A nanobody against the FMN reductase NtaB

The target is NtaB, an NADH-dependent FMN reductase from Alphaproteobacteria.

Target sequence: MSEQAQIFDPAEADPRSFRDALGKFATGVTVITCMTPTGPIGITANSFASLSLTPPLVLWSPAKRSSRYPFYVAADYFAIHVLGAGQAALSSGFARSGDAFGAIDWRESAHRTPLIEGCLSRFECRNIAQHDGGDHTVVIGQVIEVETRDGAPLIFSAGQFGTFDG

Starting nanobody: EVQLVESGGGLVQAGGSLRLSCVASGIIISDHALAWYRQPPGNERDWVATIKGDNRLYADSVKGRFTVSRDNAKNTLYLQMNSLEPEDTATYYCWDFRSFIWGQGTLVTVSS

A model of the two together, with the target as the first chain:
Amino acid sequence: MSEQAQIFDPAEADPRSFRDALGKFATGVTVITCMTPTGPIGITANSFASLSLTPPLVLWSPAKRSSRYPFYVAADYFAIHVLGAGQAALSSGFARSGDAFGAIDWRESAHRTPLIEGCLSRFECRNIAQHDGGDHTVVIGQVIEVETRDGAPLIFSAGQFGTFDG
Amino acid sequence: EVQLVESGGGLVQAGGSLRLSCVASGIIISDHALAWYRQPPGNERDWVATIKGDNRLYADSVKGRFTVSRDNAKNTLYLQMNSLEPEDTATYYCWDFRSFIWGQGTLVTVSS
């Protein structure tokens, strides 16, 4: 009974308060890849969501201030990798650097999309739309290939990694 | 066959301006995301600007000084470079994100 609800206007409060409130929604963790003129890049993101089954559409939202943002907007193809419980190091690597491919098993698709091996699910997408989302852009992908396997997901909640044990 | 041919490079004094052109054949540039990259002497190629549809994106180092544009009727990508600095000295390349094709480059030298 010592806990109290926090009520605030996000436009007037410390920005961390809004981010912390958003963090109560547990998500999976993804690494999203595309090819650039100087090689493959990846980025750790938890903004992945399904959008449509027919046609098969997904979305995610790169931040406009990210140095990697221009490449994800421009690329014709990208891949979304849903990380398994044992892949926290992969998540941390691509959160820090777009070029964390040296220590991992990956290959190019027929569309030259970088595909990371061993993830829980992988969605190769055609980049079909980009919509303004304030300090982010919503990228819509049409899924053209899926690879999926059994396993427990890597979970992100309240700024911390966890697992799901069902 | 996809080809991209850059032109318009040259020697310019600091504070000056240049306009680079990239003429495309084998693609329709209005359907593609296209970019300018530059390679300073002895360095890797760096991203400069991208155009996709109505979106124009710029590296922080050139924002406010460079403008990317295109002329769909001439199938040509442009880079307008104003307020040039010696650090802008590089070979400038255009790039097509769909075909993964580079142009052969055009040299820009900015003297102090």

The site combines a helical stretch of the target (Y69, P70, F71, V73, A74) with nearby strands (including M35, T36, R112) and loops (P37, T38, A75, D76). Residues are numbered sequentially along each chain, without an antibody numbering scheme. All structures and outcomes here are computed predictions, and real binding may differ.

In the starting design, binder residues A33, W47, K52, L57 and F97 cover the helical stretch, with K52 hydrogen bonding to the backbone of target V73. Binder Y37, W95 and W102 surround target P37. From CDR3, R98 forms a salt bridge with target D76, while F100 rests on target M35 and R112. Every edit is to the binder, and each mutant is compared with the baseline, the best design up to that point.

1. The mutant with A33F and L57P is expected to be a much weaker binder. In the baseline, A33 of CDR1 touches target A74, and L57 of CDR2 lies across target Y69, P70 and V73. The mutant has no reliable predicted pose. Phenylalanine may crowd the helix, and proline may distort the binder's backbone, but the two effects cannot be separated.

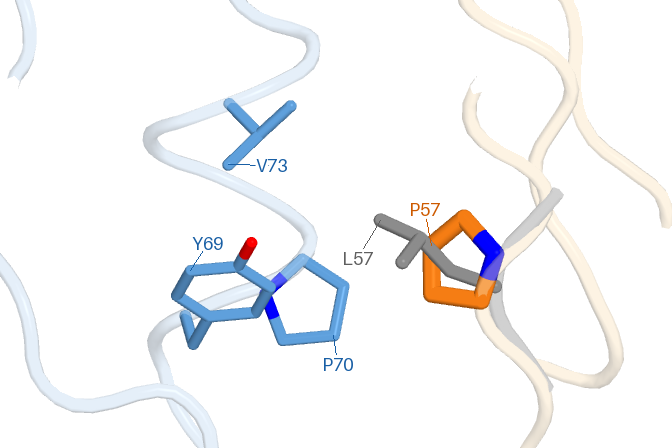
L57P, overlaid on the earlier design's pose, near target Y69, P70 and V73, with the old side chain gray, the new one orange and target residues blue. Each close-up shows one of several predicted models, with close polar atoms joined by dashes; the text goes by what most predictions agree on, which may be fewer bonds.

2. Combining R56K and L57F, both in CDR2, is expected to give a weaker binder. R56 has no consistent contact with the target, and lysine keeps its charge. L57 does touch the helix, and phenylalanine replaces it with a rigid ring. That makes L57F the likelier cause, although the mutant cannot be placed with confidence.

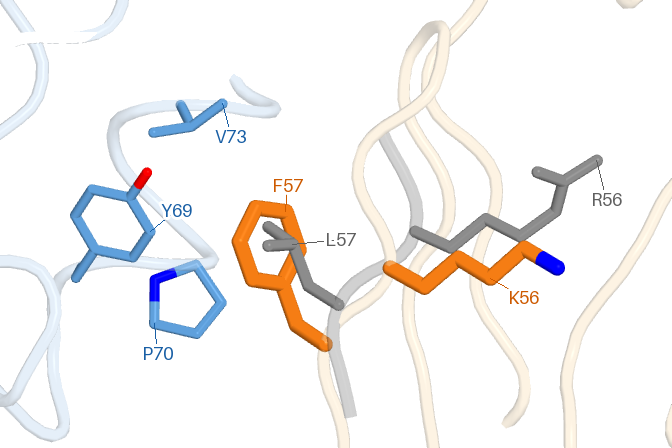
L57F and R56K, with target Y69, P70 and V73.

3. With F100M alone, a much weaker binder is expected. The baseline's ring lies against target M35 and R112, and no dependable pose emerges without it. Methionine is also hydrophobic, so the result suggests that shape matters: a flexible chain lacks the flat face that a ring offers to these long target side chains.

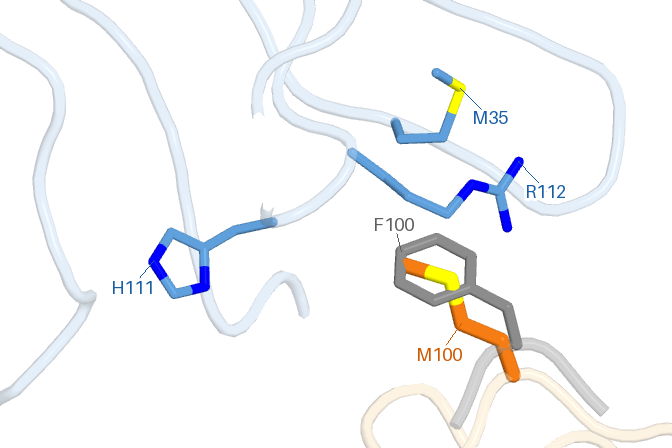
F100M, with target M35, H111 and R112.

4. The T50Y mutant is expected to be a far weaker binder. T50, in CDR2, only grazes target A74, and the tyrosine version has no convincing placement. A light contact need not mean spare room, and the large ring probably cannot fit between the nanobody and the helix.

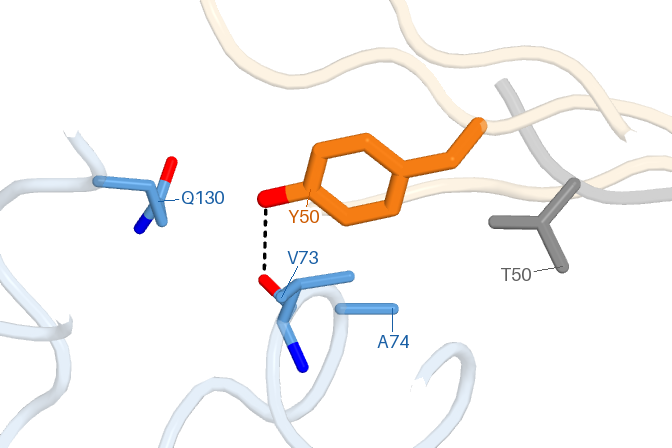
T50Y, with target V73, A74 and Q130.

5. R98L and F100Y together are expected to make a much weaker binder. Leucine cannot form the salt bridge that R98 makes with target D76, and tyrosine adds a polar hydroxyl to the ring that meets target M35 and R112. The pose becomes uncertain, and either change in CDR3 could be responsible.

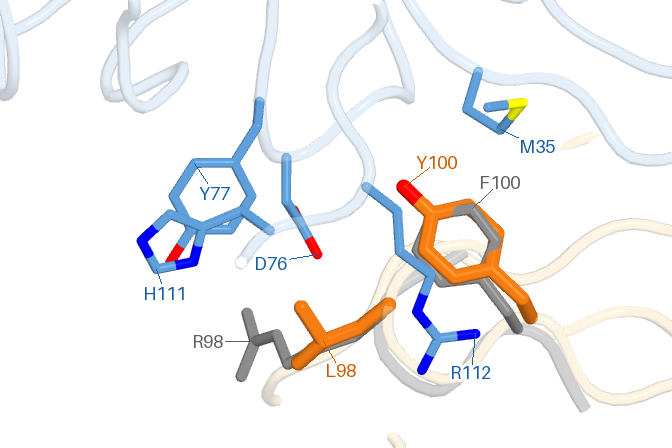
F100Y and R98L, with target M35, D76, Y77, H111 and R112.

6. A much weaker binder is also expected from F97L. In the baseline, this CDR3 ring presses against target F71 and A74, whereas the leucine mutant finds no well-defined position. The smaller side chain presumably fills less of the space and gives up the aromatic pairing with target F71.

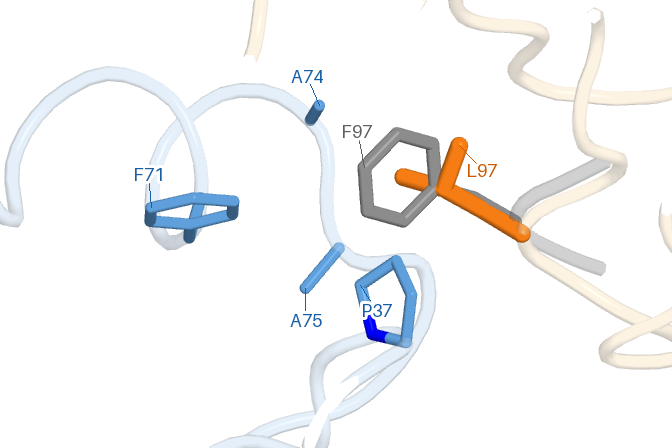
F97L, with target P37, F71, A74 and A75.

7. Pairing L57Y with F100Y is expected to yield a far weaker binder. The edits put hydroxyl-bearing rings at two separate patches, one on the target's helix and one at target M35 and R112, and no trustworthy pose results. Burying a hydroxyl without a partner can be costly, but neither edit is isolated here.

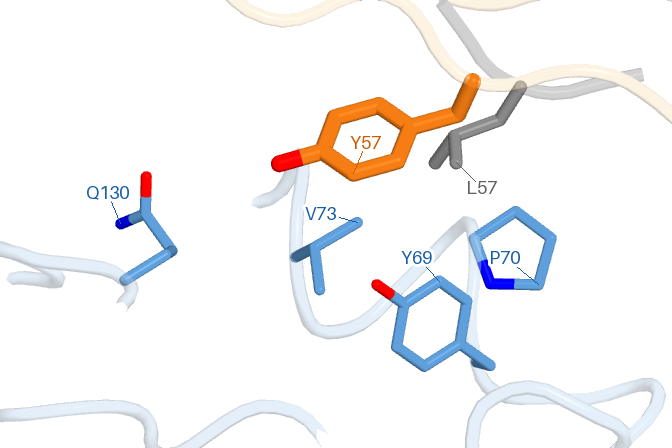
L57Y, with target Y69, P70, V73 and Q130.

8. On its own, L57F is expected to give a weaker binder. Leucine's packing against target Y69, P70 and V73 gives way to an unresolved pose. The outcome resembles that of mutant 2, so L57F is enough to account for that loss. This patch seems to suit an aliphatic side chain better than a ring.

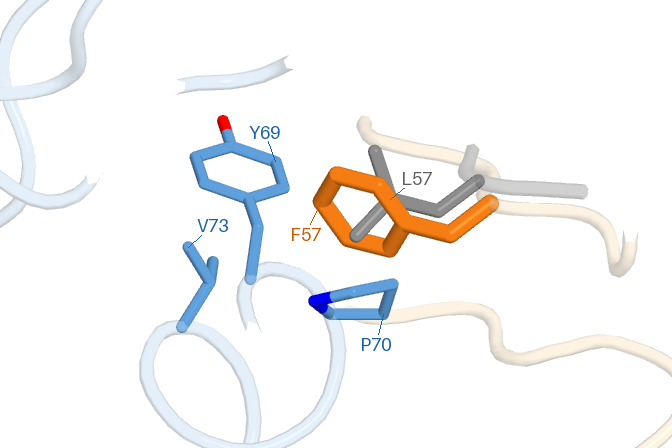
L57F, with target Y69, P70 and V73.

9. R98V is expected to leave a much weaker binder. Arginine both lies against target D76 and pairs with its charge, while valine is short and neutral, and the mutant cannot be docked reliably. Together with mutant 5, this points to a need for reach and positive charge at position 98.

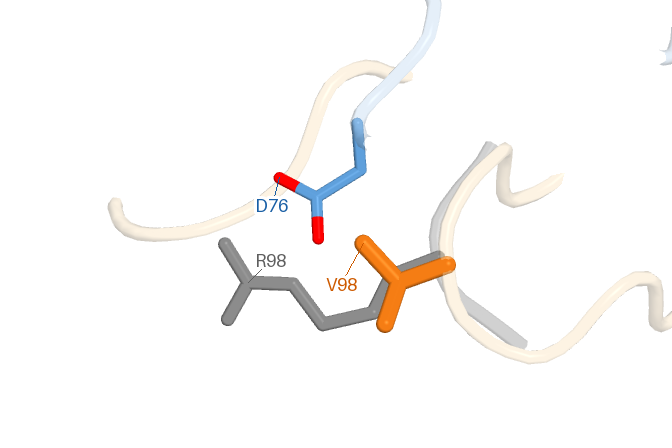
R98V, with target D76.

10. The mutant with R56K and F97W is expected to be a stronger binder. K56, like the arginine before it, makes no lasting target contact. W97 keeps the contacts with target F71 and A74 and adds T36, P37 and A75, so its larger ring system spans the helix and the neighboring loop. This probably explains the gain, and it fits the loss with the smaller leucine, although F97W is not tested alone. Both edits enter the baseline.

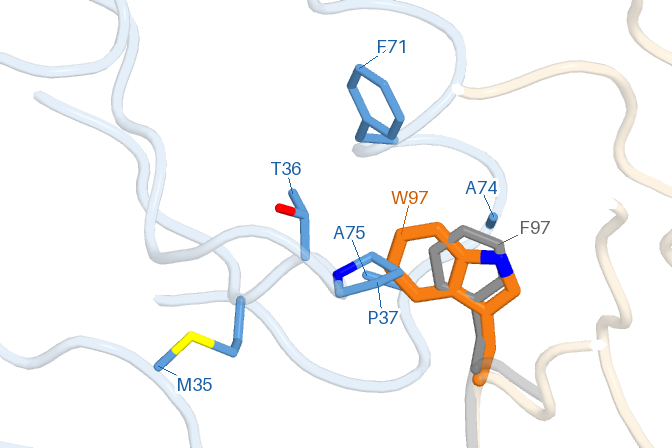
F97W, with target M35, T36, P37, F71, A74 and A75.

11. With L57M, a stronger binder is expected. Methionine touches the same target residues as leucine, Y69, P70 and V73, so the contacts alone do not explain the improvement. Its unbranched, flexible chain may follow the helix surface more closely. M57 is carried forward.

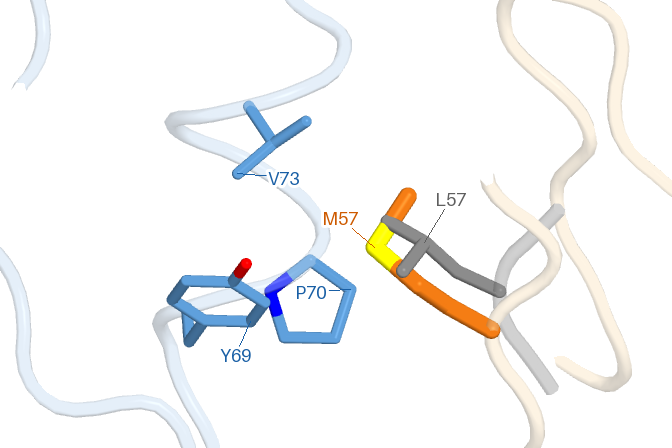
L57M, with target Y69, P70 and V73.

12. The CDR3 edit W95V is expected to produce a stronger binder. Valine still touches target P37, despite being much smaller. Elsewhere, binder F100 gains contacts with target T36 and P37, and binder K52 regains one with target A74. Binder R98 stops packing against target D76 but keeps the salt bridge. Removing bulk may let the neighboring side chains settle closer to the target. This mutant becomes the baseline.

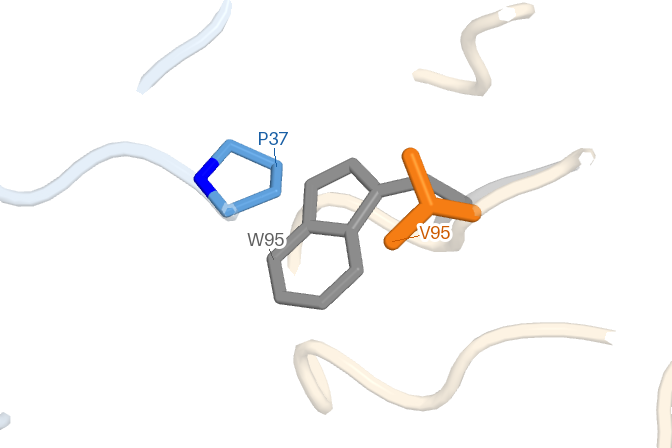
W95V, with target P37.

13. F100D is expected to make a far weaker binder. The baseline's F100 now covers target M35, T36, P37 and R112, and with aspartate the prediction no longer settles on a pose. An acid might seem a natural partner for R112, but most of this patch is uncharged, and the lost ring probably outweighs any attraction.

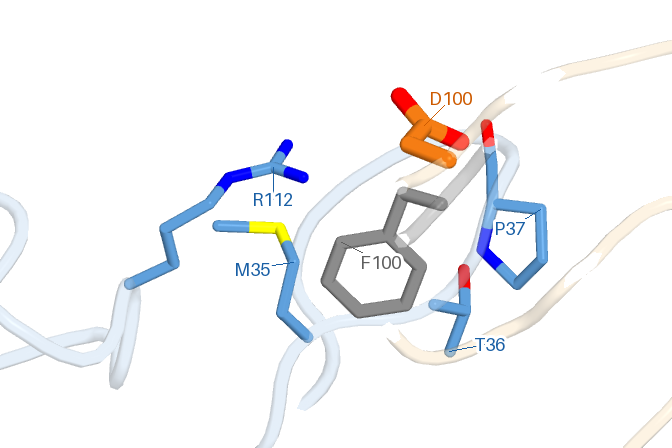
F100D, with target M35, T36, P37 and R112.

14. For M57Y, the expectation is a weaker binder. Tyrosine keeps the contacts with target Y69 and V73 but loses the one with P70. As with phenylalanine in mutant 8, a stiff ring appears to fit this surface less well than an aliphatic chain.

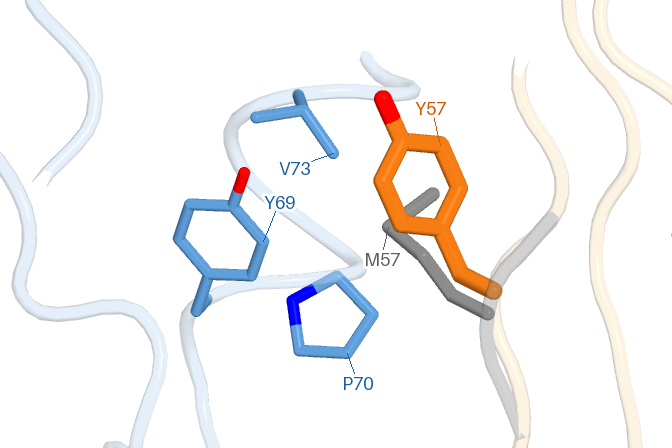
M57Y, with target Y69, P70 and V73.

15. The A33L mutant is expected to be a much weaker binder. Binder A33 meets target A74, one small side chain against another, and with leucine no credible complex is predicted. The surfaces probably approach too closely to admit a larger group, which would also fit the result for mutant 1.

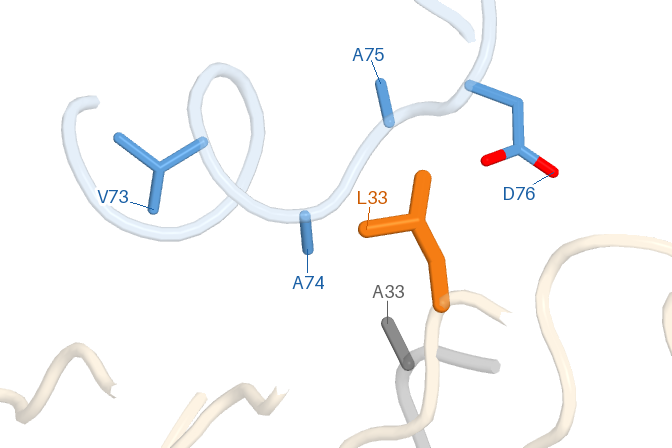
A33L, with target V73, A74, A75 and D76.

16. M57F combined with F100M is expected to give a far weaker binder. F57 still touches target Y69, P70 and V73, and M100 still reaches target M35, T36, P37 and R112, so the contacts do not account for the drop. Each of these side chains also fared poorly alone in the starting design, and both may contribute. Touching the same residues need not mean fitting them equally well.

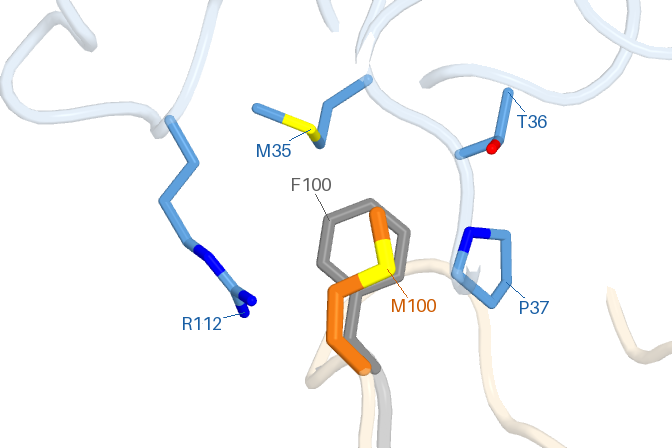
F100M, with target M35, T36, P37 and R112.

The best design overall is mutant 12, which carries R56K, L57M, W95V and F97W. It has a confidently predicted interface and is expected to be a much stronger binder than the starting nanobody.

Final sequence: EVQLVESGGGLVQAGGSLRLSCVASGIIISDHALAWYRQPPGNERDWVATIKGDNKMYADSVKGRFTVSRDNAKNTLYLQMNSLEPEDTATYYCVDWRSFIWGQGTLVTVSS

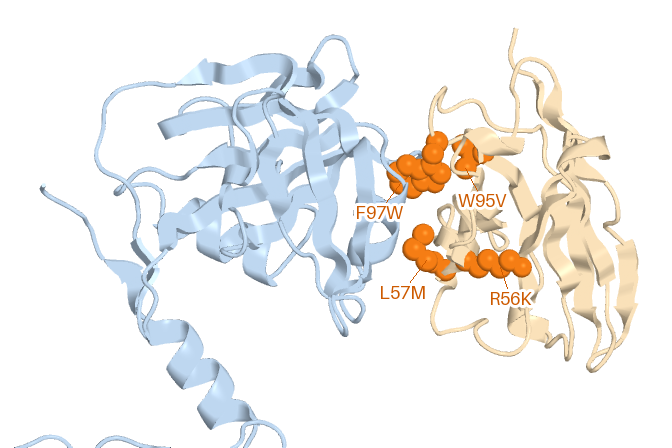
The whole final complex, with the target pale blue, the binder pale orange and the side chains that differ from the start as orange spheres.

The predictions favor a binder that covers both the target's helix and the region around target P37 with well-fitted, mostly nonpolar side chains. They favor tryptophan at binder position 97 to span the two, and phenylalanine at 100 to lie over target M35, T36, P37 and R112. Position 57 does best with flexible methionine against target Y69, P70 and V73. With W97 present, position 95 does better as a compact valine than as a second tryptophan.

At binder position 98, the predictions favor keeping arginine and its salt bridge to target D76. The final interface also includes the hydrogen bond from binder K52 to the backbone of target V73, and packing by the framework residues Y37, W47 and W102, though none of these is tested by an edit. Binder position 56 shows no clear preference between arginine and lysine.

The changes to avoid, by these predictions, are added bulk at binder positions 33 and 50 opposite target A74, an aromatic ring at 57, a smaller side chain at 97, a neutral aliphatic residue at 98, and methionine or aspartate at 100. Proline at 57 and tyrosine at 100 appear only in double mutants that fare poorly, so the evidence against them is less direct.